# Designing a minibinder against a putative TIGR02293 antitoxin

The target is a putative toxin-antitoxin system antitoxin component (TIGR02293 family) from Pseudomonadota.

Target sequence: MAANFVDAQVPAAPAAVAQDRTASYLLPPRALGAQTYRLSPVERAQRVKQGVPARELVAVSQAMGLPREQLMRVLGLARSTVERKIAQRGTLSQPEGERLIGLERLIGQVDAMVRESAGGDSGEGAADFDAARWFARWMAEPVAALGGMAPQDLLDTADGREAVSTLLLQIQSGAYA

Starting binder: MFEGLSREERFEELLKIAVDALREAKKKGISEGKAMQDADDPELSIYMLNKSFRKELKKRLKE

Here is the predicted structure of the unmutated complex.
Amino acid sequence: MAANFVDAQVPAAPAAVAQDRTASYLLPPRALGAQTYRLSPVERAQRVKQGVPARELVAVSQAMGLPREQLMRVLGLARSTVERKIAQRGTLSQPEGERLIGLERLIGQVDAMVRESAGGDSGEGAADFDAARWFARWMAEPVAALGGMAPQDLLDTADGREAVSTLLLQIQSGAYA
Amino acid sequence: MFEGLSREERFEELLKIAVDALREAKKKGISEGKAMQDADDPELSIYMLNKSFRKELKKRLKE
Repeated sequence: MAANFVDAQVPAAPAAVAQDRTASYLLPPRALGAQTYRLSPVERAQRVKQGVPARELVAVSQAMGLPREQLMRVLGLARSTVERKIAQRGTLSQPEGERLIGLERLIGQVDAMVRESAGGDSGEGAADFDAARWFARWMAEPVAALGGMAPQDLLDTADGREAVSTLLLQIQSGAYA
Repeated sequence: MFEGLSREERFEELLKIAVDALREAKKKGISEGKAMQDADDPELSIYMLNKSFRKELKKRLKE
């Protein structure tokens, strides 16, 4: 029902509406990871500096099928602070937004990897793959390549997210972790 | 209890499981993505990201 906003309003004038500072959280929740992944590093940095809407965390939690409180714990975010920002339609701080954008990038990486591993030509099947829900299941399981840690234990730091990104690439390339 | 299959034997076994699952999904009108999501085996879902696995899977599904 909340998503009906975009569906109901084909923009007649509104390149400006599409560039609205809140537009990213209005995308279908499943699209956020892929969208964020396709941004350049500079564009992701600009999104974080401009202030990621706190409600984007709610959309990511919905896409992942996780309670948002669990997602906040995984990202190391202060629950009361973020809940207040959600209620007030506020934006995340730069450290908070960086963590959420970093997670979205990993989800989008998975989506891109599945498409690439399918040979790039099976759009129908690959398009239906739910990378966010897959990531949510996968991140909870201990991995020997991470010294027995689960990927979710590493998502609250930039270096941890990079280790998870590298692990995903190793899985794709045939290093069976 | 399990026995230590070689990496090649495990890869082959997972391919057979994936082919069967995707053929069943096709009969039911379920997409590949949904079938991968619904796979009950965490190891199988990891292999669905793997390039070599996906190439071989695609080849066998054409048979």

Every structure here, and every gain, loss or lack of change, is computed rather than measured.

## 1. I17E and G33I

With I17E and G33I, the binder is predicted to bind much more tightly than the starting design. In helix 2, G33 makes only a backbone hydrogen bond with target G125, whereas I33 packs against target V114, G125, A126 and F129. Covering this nonpolar patch plausibly helps. Position 17, in helix 1, has no lasting target contact but may still contribute. This variant becomes the running best.

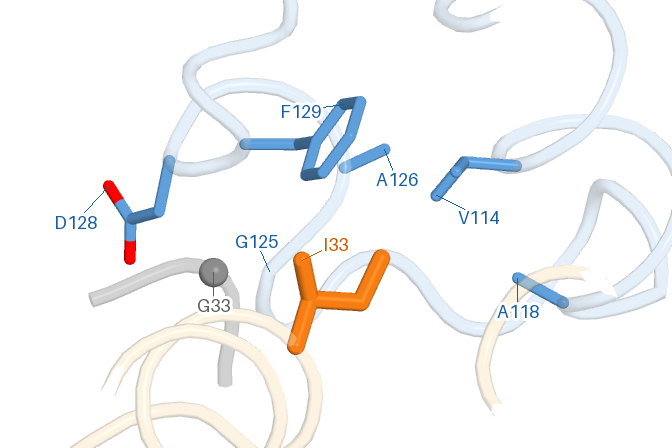
G33I near target V114, G125, A126 and F129, with the old side chain gray, the new one orange and target residues blue. Each close-up shows one of several predicted models, with close polar atoms joined by dashes; the text follows the consensus of the predictions, so the two can differ.

## 2. S45W and M48F

Making S45W and M48F in helix 3 is predicted to be very harmful. W45 rests against target W134 but loses both of serine's hydrogen bonds to it, while F48 gives up methionine's packing on target V114 and F129. The two large rings may not fit here together, and neither is kept.

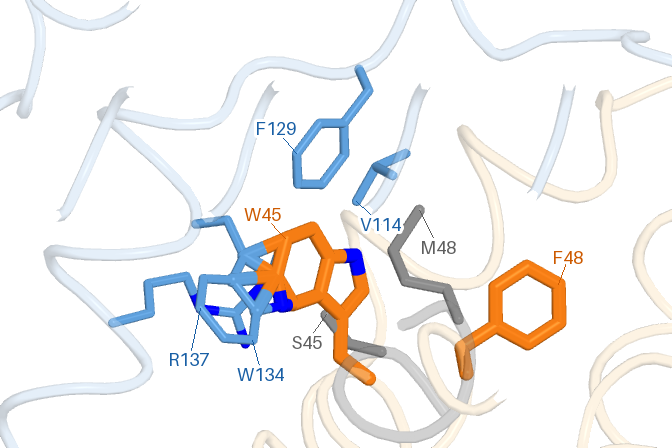
S45W and M48F with target V114, F129, W134 and R137.

## 3. S45H and I46T

The helix 3 pair S45H and I46T ranks far better than the running best. Histidine preserves both hydrogen bonds to target W134 and adds packing against W134, R137 and W138. Its compact polar ring seems suited to doing both jobs. T46 touches target W138 and I171, as isoleucine does. The contacts point toward histidine, but the two effects are not separated. Both substitutions are carried forward.

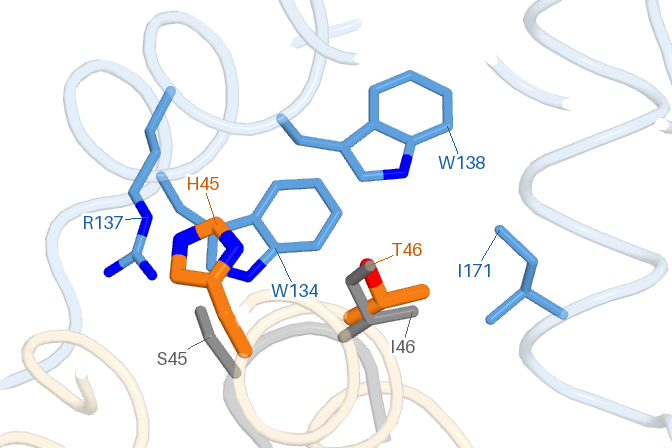
S45H and I46T beside target W134, R137, W138 and I171.

## 4. A39S and L49K

A39S, in a loop, and L49K, in helix 3, make the design far less likely to bind, by the model, and are dropped. The variant cannot be placed reliably on the target. In the running best, L49 sits among target M113, W134 and I171, where burying a charged lysine would probably be costly.

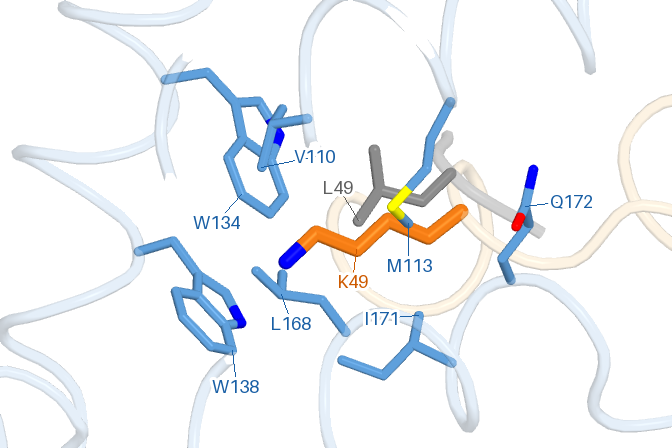
L49K laid onto the earlier design's pose, among target M113, W134, L168 and I171.

## 5. E8K and S31Q

The variant with E8K and S31Q is predicted to bind more weakly and is set aside. Loop residue S31 hydrogen-bonds to target D128, whereas glutamine lies against target E124 and D128 without that bond. In helix 1, E8K reverses a charge and loses a faint contact with target A177. Either substitution could be responsible.

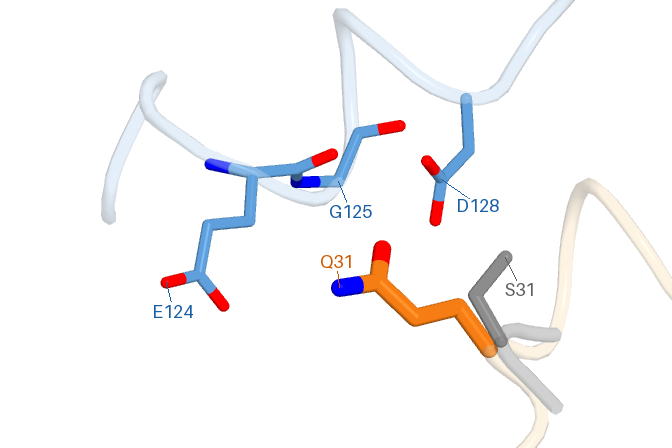
S31Q near target E124, G125 and D128.

## 6. N50S and K51R

Together, N50S and K51R are predicted to be harmless but bring no gain, so the running best stands. Serine loses the hydrogen bonds from loop residue N50 to the backbone of target I171 and G174, suggesting that these are dispensable. In helix 4, arginine retains lysine's salt bridge to target E116 and its backbone bond with Q172.

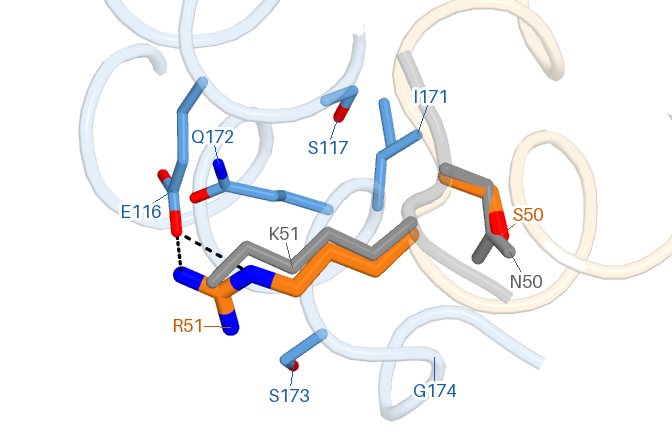
N50S and K51R with target E116, I171, Q172 and G174.

## 7. E8Q and K58L

Combining E8Q with K58L ranks worse, and neither is kept. Leucine removes a salt bridge from helix 4 to target D121, while Q8 loses the marginal contact with target A177. The salt bridge may matter, although both variants that remove the negative charge of E8 fare worse.

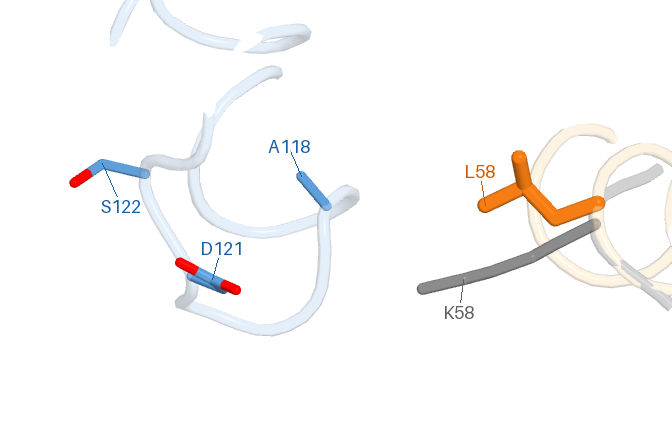
K58L near target A118, D121 and S122.

## 8. L5M and M48V

L5M and M48V leave predicted binding about the same and are not adopted. Loop position 5 makes no lasting target contact with either side chain. V48 packs against target F129 and W134 just as methionine does, so a smaller aliphatic group appears sufficient.

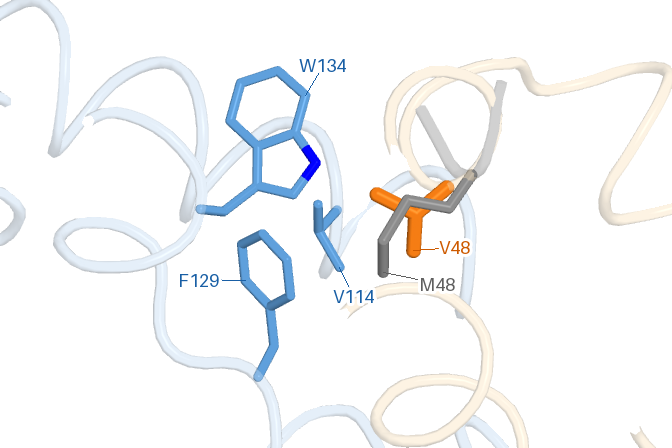
M48V beside target V114, F129 and W134.

## 9. I33G and R54W

With I33G and R54W, the design ranks about level with the running best, which stays. Glycine trades packing on target G125, A126 and F129 for a backbone bond with G125. In helix 4, W54 covers target A118 as well as S117, which arginine already touches. A loss and a gain may cancel, or both effects may be small.

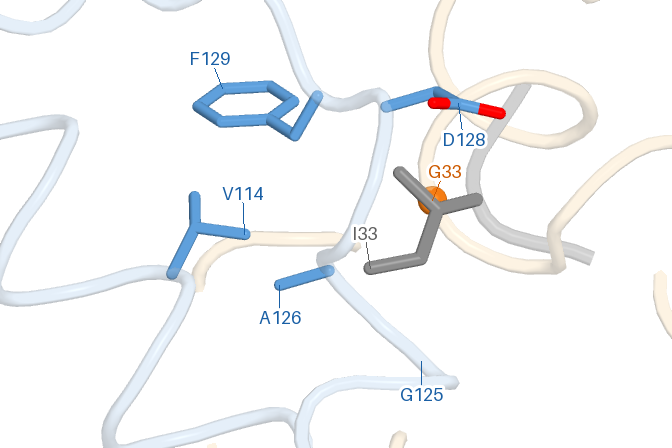
I33G with target G125, A126 and F129.

## 10. D40P and R54W

Pairing D40P with R54W is predicted to be helpful. W54 again spreads over target S117 and A118, small residues that can accommodate a broad ring. P40 keeps aspartate's backbone hydrogen bond to target R137 and may stiffen the loop before helix 3. Neither substitution is tested alone, and both enter the running best.

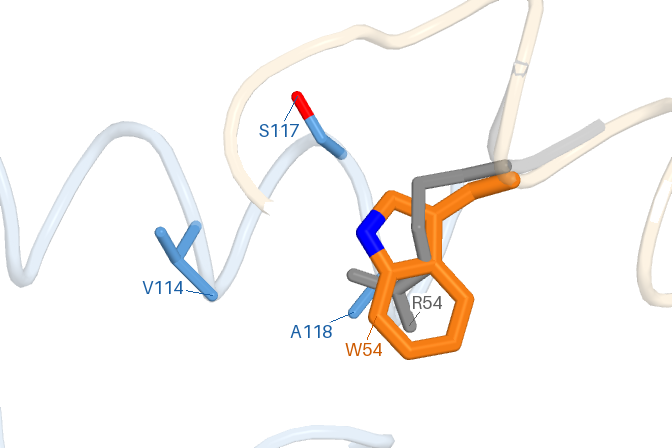
R54W near target V114, S117 and A118.

## 11. T46W and N50M

The T46W and N50M variant is predicted to bind far more weakly and is discarded. W46 reaches beyond threonine's partners to target V143 and Y176, but binder H45 loses contact with target W138, and binder P42 with target E141. M50 replaces a hydrogen bond to target I171 with packing. The added bulk may disturb how helix 3 sits, despite the new contacts.

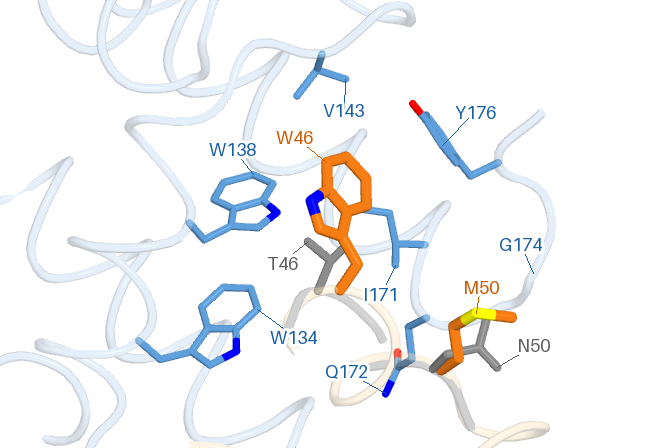
T46W and N50M among target W138, V143, I171 and Y176.

## 12. S31K and Q37K

Introducing S31K and Q37K ranks far worse, leaving the running best unchanged. From helix 2, Q37 packs against target F129 and D130, hydrogen-bonds to the D130 backbone, and bonds through its own backbone to target R137. Lysine keeps none of this, perhaps because target R133 and R137 repel it. K31 touches target D128 without serine's hydrogen bond.

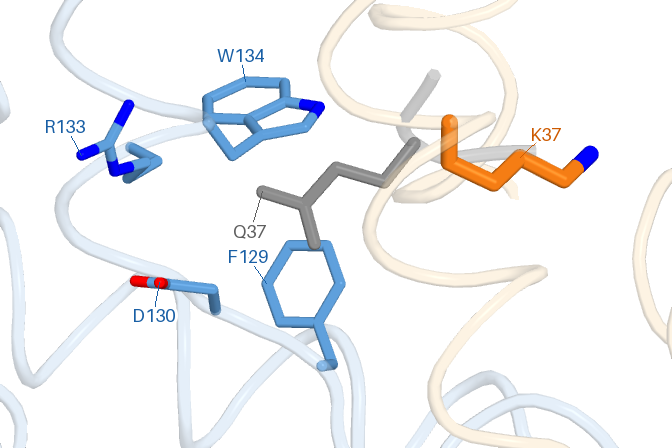
Q37K with target F129, D130, R133 and W134.

## 13. I33G and H45S

Restoring two starting residues through I33G and H45S is predicted to be very harmful. Both small residues form hydrogen bonds, G33 with target G125 and S45 with target W134. However, isoleucine's packing on target A126, D128 and F129 disappears, as does histidine's on target W134, R137 and W138. The bonds apparently cannot replace that buried surface, so I33 and H45 stay.

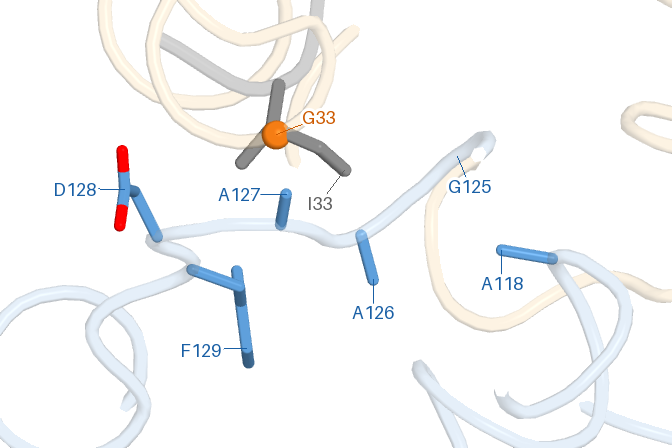
I33G near target G125, A126, D128 and F129.

## 14. L49Q and K51S

By the model, L49Q with K51S is much less likely to bind, and the pair is rejected. No dependable bound arrangement emerges. Glutamine would put a polar group where L49 meets target M113, V114, W134 and I171, and serine cannot form the salt bridge to target E116. Both variants with a polar residue at 49 behave alike, suggesting that this site needs a hydrophobic one.

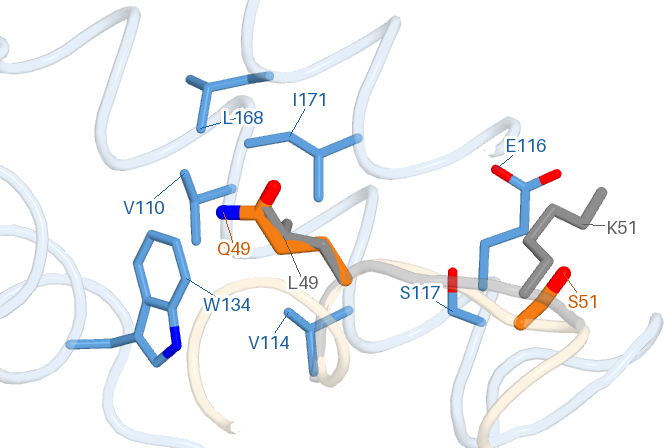
L49Q and K51S laid onto the earlier design's pose, with target V114, E116, W134 and I171.

## 15. I33V and Y47F

I33V and Y47F are predicted to be harmless, with no gain to carry forward. Valine still reaches target A126 and F129, so a shorter branched side chain seems adequate. In helix 3, Y47 only grazes target A177, and phenylalanine makes no persistent contact.

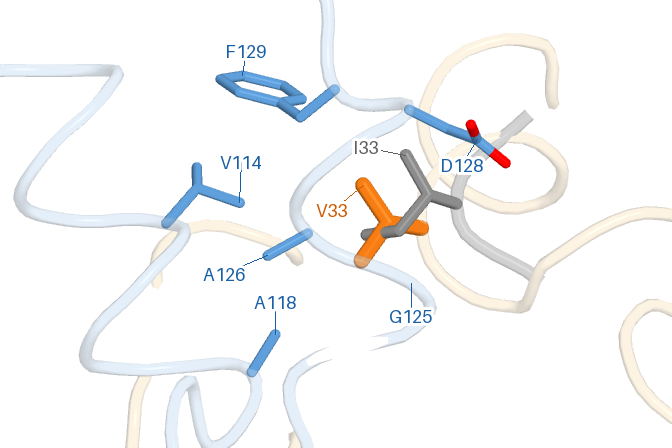
I33V beside target G125, A126 and F129.

## 16. Q37G and N50I

The design carrying Q37G and N50I ranks far worse and is not kept. Glycine loses glutamine's hold on target F129 and D130, and I50 touches target I171 without hydrogen-bonding. The binder shifts, and its A39 and P40 lose their backbone bonds to target R137. Q37 may therefore help position the neighbouring loop, though I50 could also cause the movement.

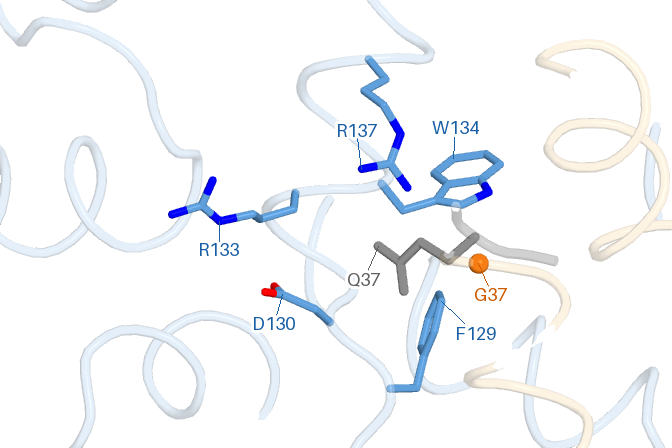
Q37G with target F129, D130 and R137.

## 17. H45S and T46V

With H45S and T46V, the binder is predicted to bind more weakly, so both are dropped. Serine hydrogen-bonds to target W134 but lacks histidine's packing, while V46 keeps target I171 and loses W138. Neither position now covers W138, which may explain the decline.

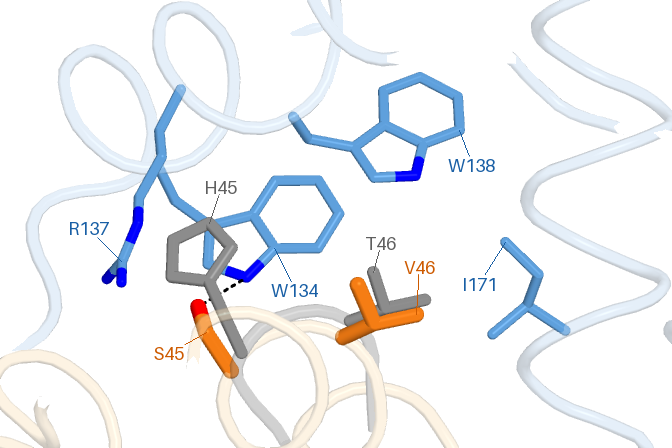
H45S and T46V near target W134, R137, W138 and I171.

## 18. Q37M and D41Y

Q37M plus D41Y is predicted to be harmful, and the running best stands. Methionine packs against target F129, R133 and W134 but cannot reproduce glutamine's hydrogen bond to the D130 backbone. In the loop, Y41 loses aspartate's slight contact with target R137, and P40 loses its bond to that residue. Nonpolar packing seems an incomplete substitute for this polar network.

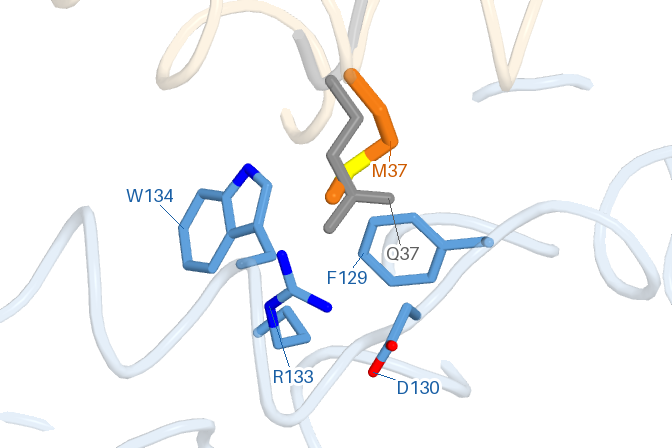
Q37M among target F129, D130, R133 and W134.

## 19. S31L and A39V

The loop substitutions S31L and A39V rank about the same as the running best and are not adopted. Leucine rests against target D128 instead of hydrogen-bonding to it, so serine's bond appears optional. V39 keeps alanine's bond to target R137, which needs only the binder's backbone.

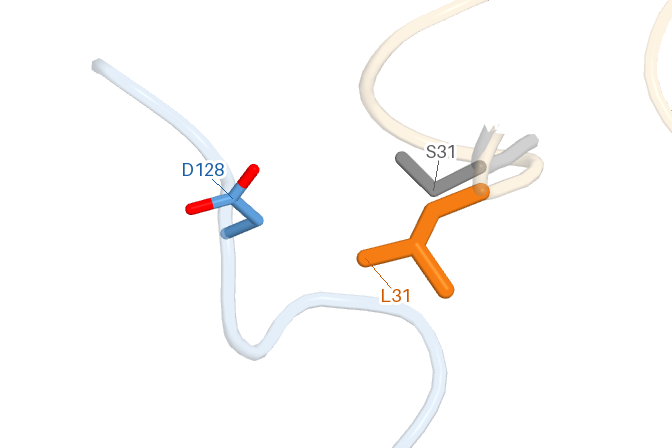
S31L beside target D128.

## The final design

The overall best is variant 10, which carries I17E, G33I, D40P, S45H, I46T and R54W. It ranks far better than the start, and its interface is predicted with confidence.

Final sequence: MFEGLSREERFEELLKEAVDALREAKKKGISEIKAMQDAPDPELHTYMLNKSFWKELKKRLKE

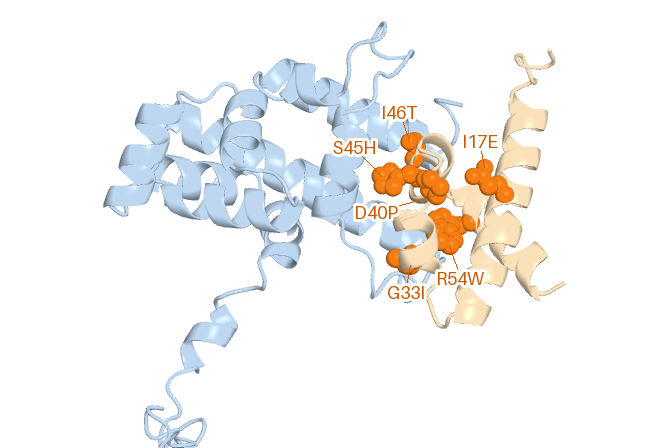
The whole final complex, with the target pale blue, the binder pale orange and side chains that differ from the start as orange spheres.

## What this target wants from a binder

Because substitutions come in pairs, preferences at single positions remain inferences. In binder helix 3, the predictions favor hydrophobic L49 against target M113, V114, W134 and I171, histidine at 45 against target W134, R137 and W138, a compact threonine at 46, and methionine or valine at 48.

In helix 2, they favor isoleucine or valine at 33 over target A126 and F129, and glutamine at 37 to bond with the target D130 backbone. The following loop offers its backbone to target R137. In helix 4, they support a positive residue at 51 facing target E116, and W54 over target S117 and A118, in combination with P40. Binder E8 and K58 are best retained.

The predictions disfavor variants with polar residues at 49, replacements for Q37, tryptophan at 45 or 46, phenylalanine at 48, large nonpolar residues at 50, or small residues at both 33 and 45.